The binder covered a surface of the target, a response regulator receiver protein from Pedobacter, where a glycine-rich loop bearing a tyrosine leads into a helix with exposed nonpolar side chains. All structures and binding outcomes described here were predicted by computation, and none was measured in an experiment.

Target sequence: MQVIEILIVGTNKPILATIERLINKEGQWVATLSYSVKEATSICLEKDFGLLLIGAGLGEDEEVALKQQIAILRPKLPVVKHYGGGSGLLFAEIYQALATS

Starting minibinder, 74 residues: PSEEDRERLLRRIREEARRKGVPRERVEEVFRHLTREDLDEMVFMMGEGGEERFLRHYVKMIPVFFKFKPLLHQ

Modelled complex:
Amino acid sequence: MQVIEILIVGTNKPILATIERLINKEGQWVATLSYSVKEATSICLEKDFGLLLIGAGLGEDEEVALKQQIAILRPKLPVVKHYGGGSGLLFAEIYQALATS
Amino acid sequence: PSEEDRERLLRRIREEARRKGVPRERVEEVFRHLTREDLDEMVFMMGEGGEERFLRHYVKMIPVFFKFKPLLHQ
């Protein structure tokens, strides 16, 4: 059995907690939260993830910076943004990202 | 978020989906899965990230929802 770890990045803690809960209900995934680009980058240096998910609260320039930094640190790690929409679209975003990696 | 905010959110998604050629029945099926909490979070996200950016990405994901629907277990 291989559980895929998903790193979530954002500043809106209630929304990130919702995303974490939805992901953790699936036996095939486990979520790790981070609350800044710097924290997320630091965590990515220390361990492997199958997906980086951008949640609520980052500005557009922060999202761009994060994607650029991750492309250097972890070139194979897909980075996608979640825009809300409940578990259906969240899981579709995850499945699509993992299928293309 | 008010009831008006949620109604406007859904109207804007429907408009964007129609413009992008996404069939209405697919849009309404995705909407059927949304809770009040989901709608409130979507209103927040639309306000934070810019309305056009939110709508473009949300509507882009509707076909993807159906691509992976067999795996989602509803």
């Amino acid at each position: 059995m291989q559980v895929i770890e998903i790193l979530i990045v954002g500043t809106n803690k209630p929304i990130l907690a919702t995303i974490e809960r939805l992901i953790n209900k699936e036996g095939q995934w486990v979520a790790t939260l981070s609350y800044s680009v710097k924290e997320a980058t630091s965590i990515c240096l220390e361990k492997d993830f199958g997906l980086l998910l951008i949640g609520a609260g980052l500005g557009e320039d922060e999202e761009v910076a994060l994607k650029q930094q991750i492309a250097i640190l972890r070139p194979k790690l897909p980075v996608v943004k979640h825009y809300g929409g409940g578990s259906g679209l969240l899981f579709a975003e995850i499945y699509q990202a993992l299928a293309t990696s | 978020p008010s009831e008006e905010d949620r109604e406007r959110l859904l109207r804007r998604i429907r408009e964007e989906a129609r413009r992008k050629g996404v069939p209405r029945e697919r849009v309404e099926e995705v909407f059927r899965h949304l809770t009040r909490e989901d709608l409130d979070e979507m209103v927040f996200m639309m306000g934070e990230g810019g309305e056009e950016r939110f709508l473009r990405h949300y509507v882009k994901m509707i076909p993807v929802f159906f691509k992976f629907k067999p795996l989602l277990h509803q």

In the starting model, helix 3 of the binder lay across target I15, A56 and the loop from Y83 to G85. Binder helix 4 ran from target Y83 along the helical stretch from G88 to Q96. Each mutant was compared with the parent sequence, meaning the best design up to that point.

## Mutant 1: L72→I

L72→I scored above the parent sequence and was carried forward. Near the end of binder helix 4, leucine had rested against target F91 and Y95. Isoleucine kept both and also reached target G88 and A92, suggesting that a side chain branched closer to the backbone fitted this nonpolar patch more fully.

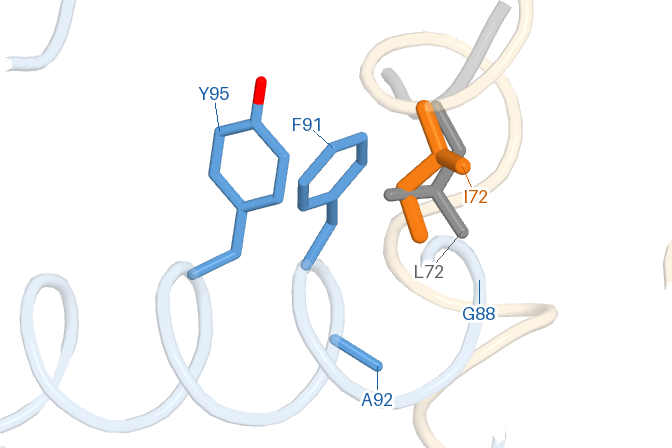
L72→I, with the old side chain in gray, the new one in orange, and target G88, F91, A92 and Y95 in blue. Each close-up shows one of several predicted models, with close polar atoms joined by dashes; the text goes by what most predictions agree on, which may be fewer bonds.

## Mutant 2: F68→Y

F68→Y left computed binding about the same and was not kept. Either ring, projecting from binder helix 4, lay against target Y95 and Q96, and the added hydroxyl found no hydrogen-bond partner on the target.

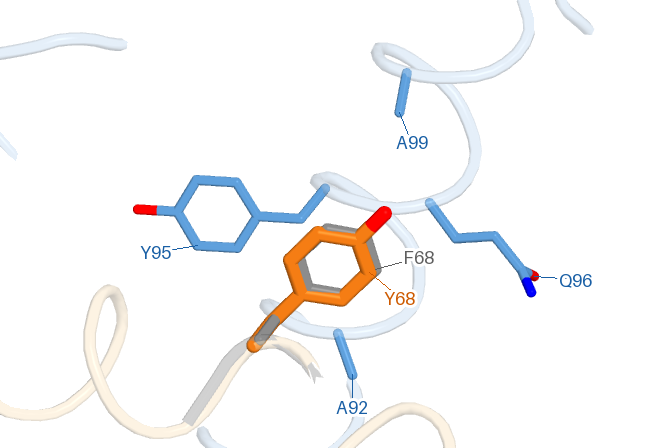
F68→Y beside target A92, Y95, Q96 and A99.

## Mutant 3: V64→L

V64→L was computed to be unfavorable. Valine in binder helix 4 had touched target A92 and Q96, whereas leucine met only Q96. Binder F68 gained contact with A92, but binder M61 lost it, and binder E41 let go of target H82 and G84. The longer side chain may have shifted how the binder sat.

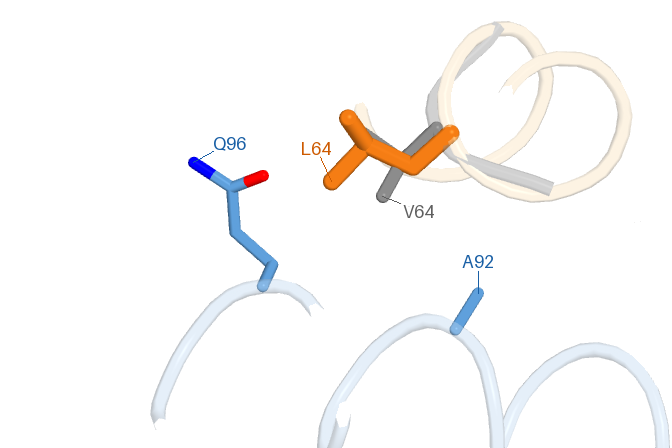
V64→L with target A92 and Q96.

## Mutant 4: F68→N

Computed binding went down with F68→N. Asparagine still touched target Y95 but no longer Q96, and a hydrogen bond from binder E37 to target T18 disappeared. A small polar amide probably could not replace the broad nonpolar face of the ring.

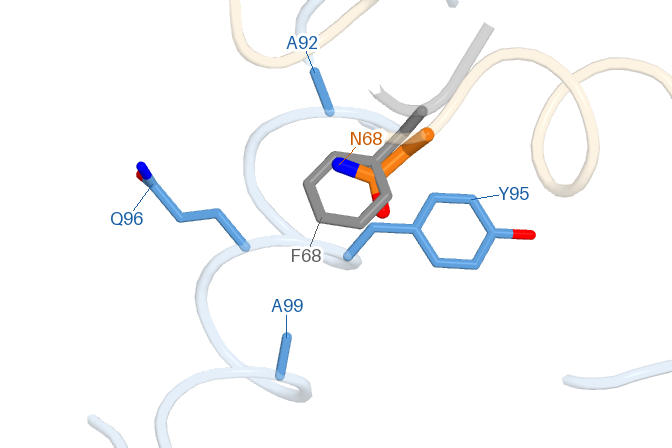
F68→N near target A92, Y95, Q96 and A99.

## Mutant 5: F65→Y

F65→Y was computed to be favorable and joined the parent sequence. Phenylalanine in binder helix 4 had covered target G88 and L89, while tyrosine retained only G88. Glycine leaves room for a ring to approach the backbone, but that applies to both residues, so the contacts did not explain the gain.

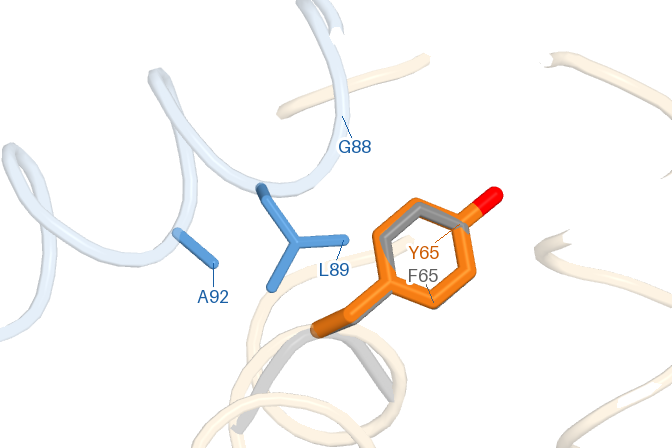
F65→Y with target G88, L89 and A92.

## Mutant 6: E41→Q

E41→Q scored level with the parent sequence and was set aside. Glutamate in binder helix 3 had touched target I15 and G84. The neutral amide kept I15 and exchanged G84 for contact and a hydrogen bond with target T18, apparently an even trade.

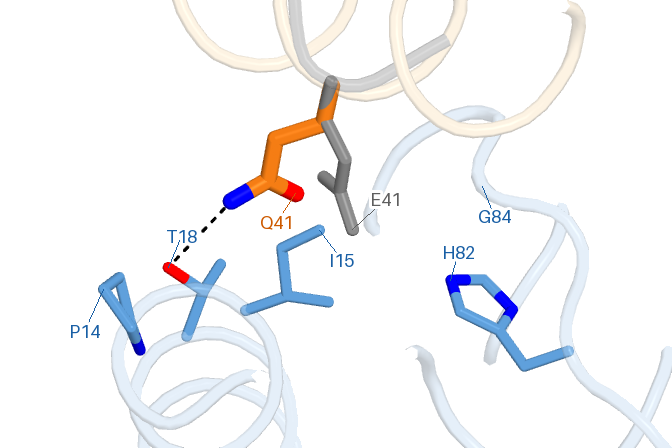
E41→Q among target P14, I15, T18, H82 and G84.

## Mutant 7: E48→R

E48→R scored below the parent sequence. From binder helix 3, glutamate had formed a hydrogen bond to the backbone of target G57, a residue that arginine only grazed. A carboxylate can accept a hydrogen bond from a backbone amide and the arginine side chain cannot, which plausibly accounted for the loss.

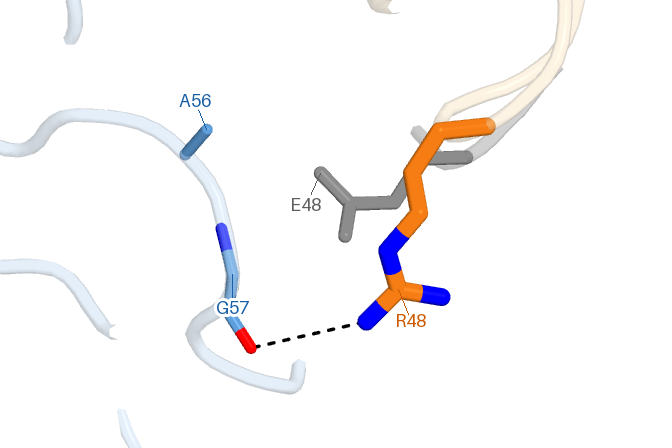
E48→R next to target A56 and G57.

## Mutant 8: G49→S

With G49→S, computed binding went up, and the edit was retained. Glycine in binder helix 3 had made no lasting contact with the target, whereas serine leaned against target Y83. The small side chain may have filled space beside that ring, and replacing a flexible glycine may also have steadied the helix.

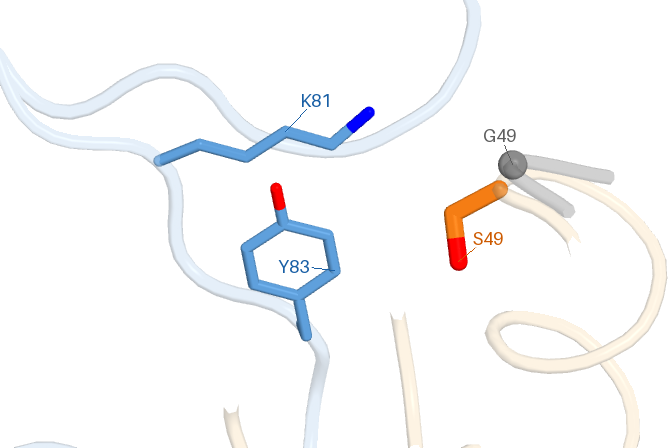
G49→S with target K81 and Y83.

## Mutant 9: E41→Q

E41→Q, now in a binder carrying S49, again made no appreciable difference to computed binding. Glutamate only brushed target T18 in this parent sequence, while glutamine hydrogen-bonded to it and lay against both T18 and target I15. The closer contact brought no evident benefit, and glutamate stayed.

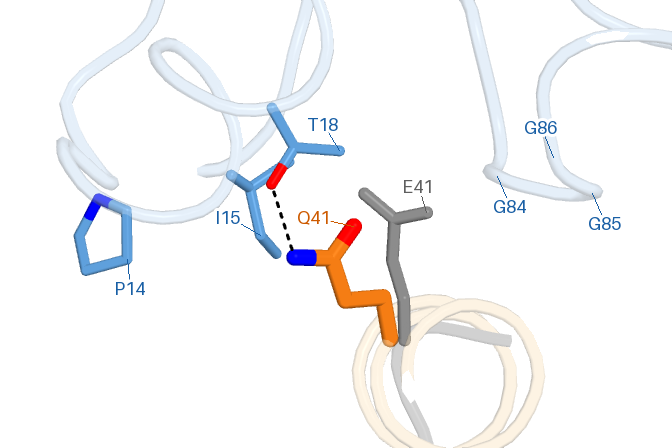
E41→Q among target I15, T18 and the loop from G84 to G86.

## Mutant 10: F68→Y

F68→Y was computed to be neutral in the binder carrying Y65 and S49, and was not adopted. Tyrosine preserved the contacts of phenylalanine with target Y95 and Q96, consistent with the ring doing the work and the hydroxyl merely being tolerated.

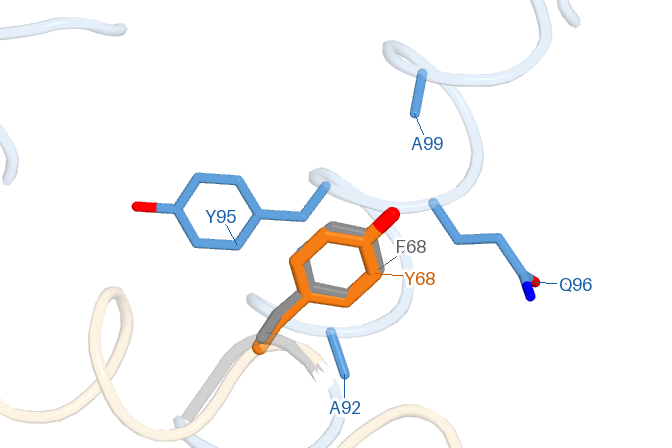
F68→Y alongside target A92, Y95, Q96 and A99.

## Mutant 11: L34→Y

L34→Y sent computed binding down. Leucine, in a binder loop, had touched target G85. Tyrosine added a hydrogen bond to the G85 backbone and reached target G86, as did binder E41 and M42, and E41 also bonded to target H82. However, binder S49 lost its contact with target Y83. Accommodating the bulky ring may have cost more there than the new contacts repaid.

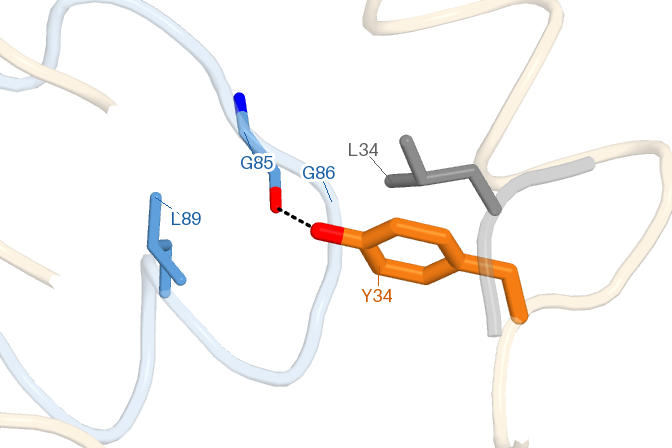
L34→Y with target G85, G86 and L89.

## Mutant 12: Y58→F

Y58→F scored above the parent sequence and took its place. Both rings, in binder helix 4, sat against target L89, so the contacts alone did not account for the result. One possibility is that removing the hydroxyl spared a polar group from partial burial beside the leucine.

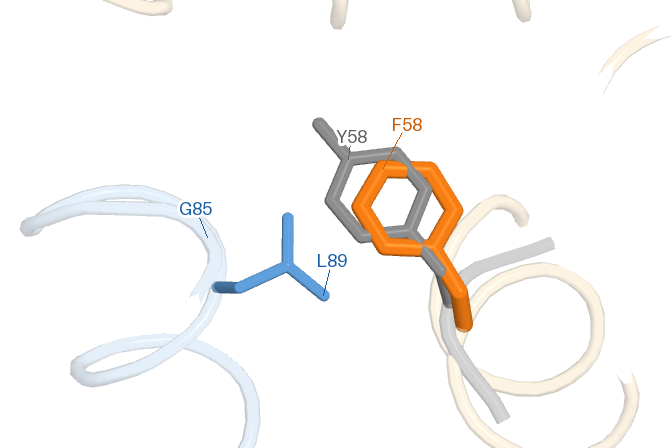
Y58→F beside target G85 and L89.

## Mutant 13: M45→T

The edit M45→T was computed to be unfavorable. Methionine had extended from binder helix 3 to both target A56 and Y83, but threonine reached only Y83. It was probably too short to span this part of the surface, and its branched shape also tends to suit helices less well.

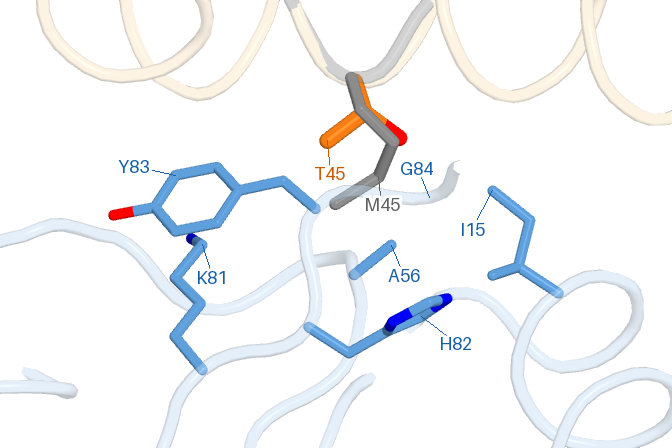
M45→T among target I15, A56, H82, Y83 and G84.

## Mutant 14: F44→Y

Computed binding held about steady with F44→Y, and the parent sequence stood. The ring in binder helix 3 stayed against target I15, and its new hydroxyl formed a hydrogen bond with target N12. Such a bond may yield little when both partners could otherwise bond to water.

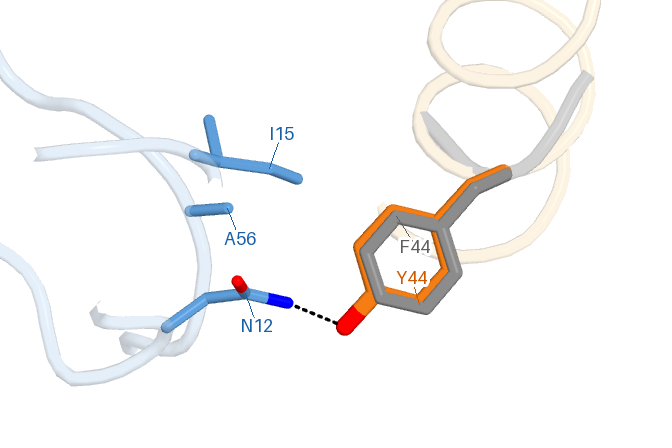
F44→Y with target N12, I15 and A56.

## Mutant 15: M45→F

M45→F scored on a par with the parent sequence and was not kept. Phenylalanine maintained the contacts with target A56 and Y83 and added target I15, H82 and G84. Taken with the threonine result, this suggested that a nonpolar side chain spanning A56 and Y83 was sufficient, and that wider coverage added little.

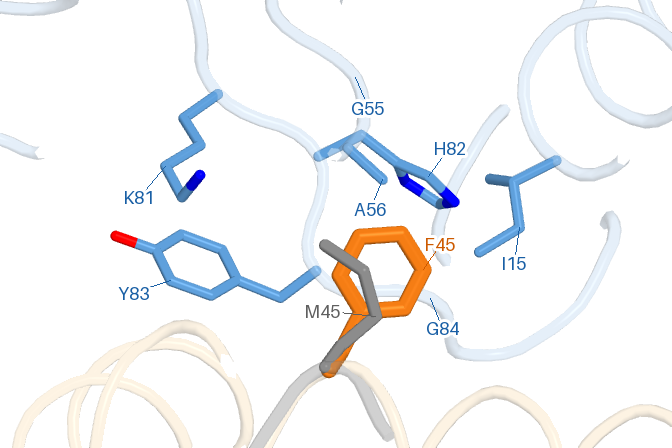
M45→F amid target I15, A56, H82, Y83 and G84.

## Mutant 16: F68→V

F68→V scored far below the parent sequence. Valine kept target Y95 and picked up A92 but, like asparagine, lost target Q96. Nonpolar character alone was evidently not enough, and the position seemed to need the reach and flat face of an aromatic ring. The contacts did not show why the drop was so large.

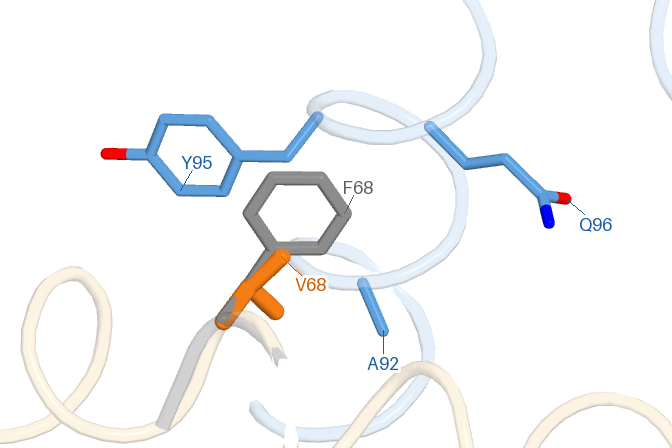
F68→V next to target A92, Y95 and Q96.

## Mutant 17: F44→V

F44→V produced no clear change in computed binding and was left out. Valine still touched target I15, binder E37 and E41 gained hydrogen bonds to target T18, and binder R53 no longer sat close to the like charge of target K81. Either a small nonpolar contact with I15 sufficed, or these shifts offset the missing ring.

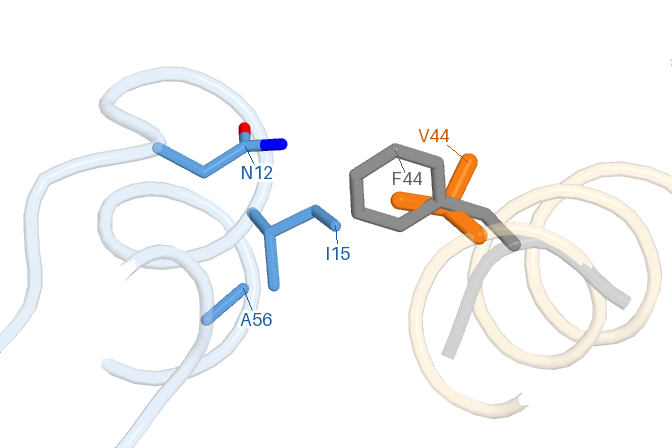
F44→V near target N12, I15 and A56.

## Mutant 18: R53→E

The charge reversal R53→E was computed to be neutral, so arginine remained. From binder helix 4, arginine had formed a salt bridge with target E63 while lying near the positive target K81. Glutamate paired with K81 instead, kept a hydrogen bond to target Y83 and also rested against that residue. With both charges on offer, the target apparently accepted either partner.

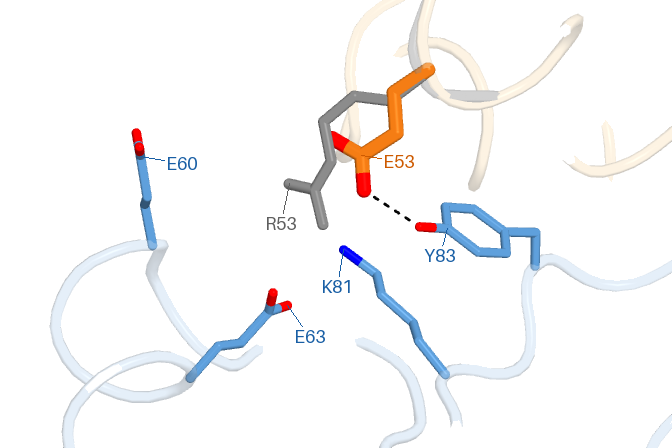
R53→E with target E60, E63, K81 and Y83.

## Mutant 19: V30→I

V30→I scored about even with the parent sequence and was not retained. In binder helix 2, valine and isoleucine alike made only glancing contact with target L89, probably too peripheral for an extra carbon to matter.

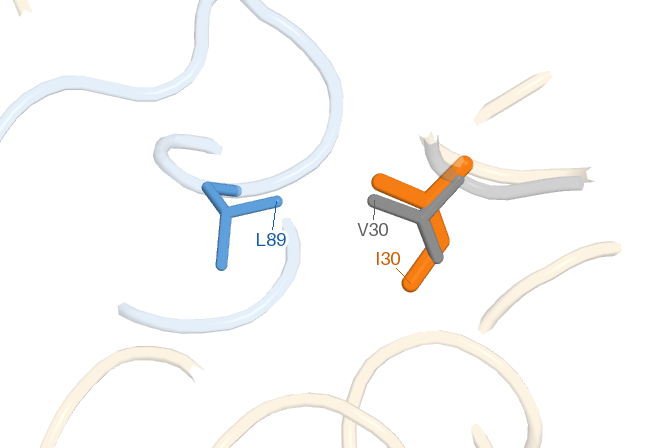
V30→I and target L89.

## The resulting design and the target's preferences

The best design overall was mutant 12, which carried G49→S + Y58→F + F65→Y + L72→I. It scored far above the starting binder, and its interface was predicted with confidence.

Final sequence: PSEEDRERLLRRIREEARRKGVPRERVEEVFRHLTREDLDEMVFMMGESGEERFLRHFVKMIPVYFKFKPLIHQ

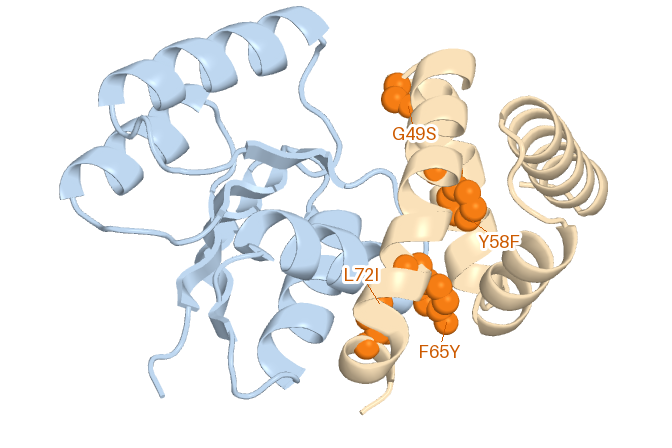
The whole final complex, with the target in pale blue, the binder in pale orange and the side chains that differ from the start as orange spheres.

Along the target helix, the predictions favored a closely fitted, largely nonpolar face on binder helix 4. The clearest need was an aromatic ring at binder position 68, against target Y95 and Q96. On the same binder helix, isoleucine was preferred to leucine at 72, valine to leucine at 64, phenylalanine to tyrosine at 58, and tyrosine to phenylalanine at 65. Binder F54, H57 and M61 also lay in the interface but were not varied.

Around the target loops, the predictions favored a large nonpolar residue at binder position 45 to span target A56 and Y83, serine over glycine at binder 49 beside Y83, and glutamate at binder 48 for the backbone of target G57. Binder positions 30, 41, 44 and 53 tolerated the replacements tried, and added hydrogen bonds did not by themselves raise computed binding. The binder changes to avoid, by these predictions, were smaller nonaromatic residues at 68, threonine at 45, arginine at 48, and the extra bulk of leucine at 64 or tyrosine at 34.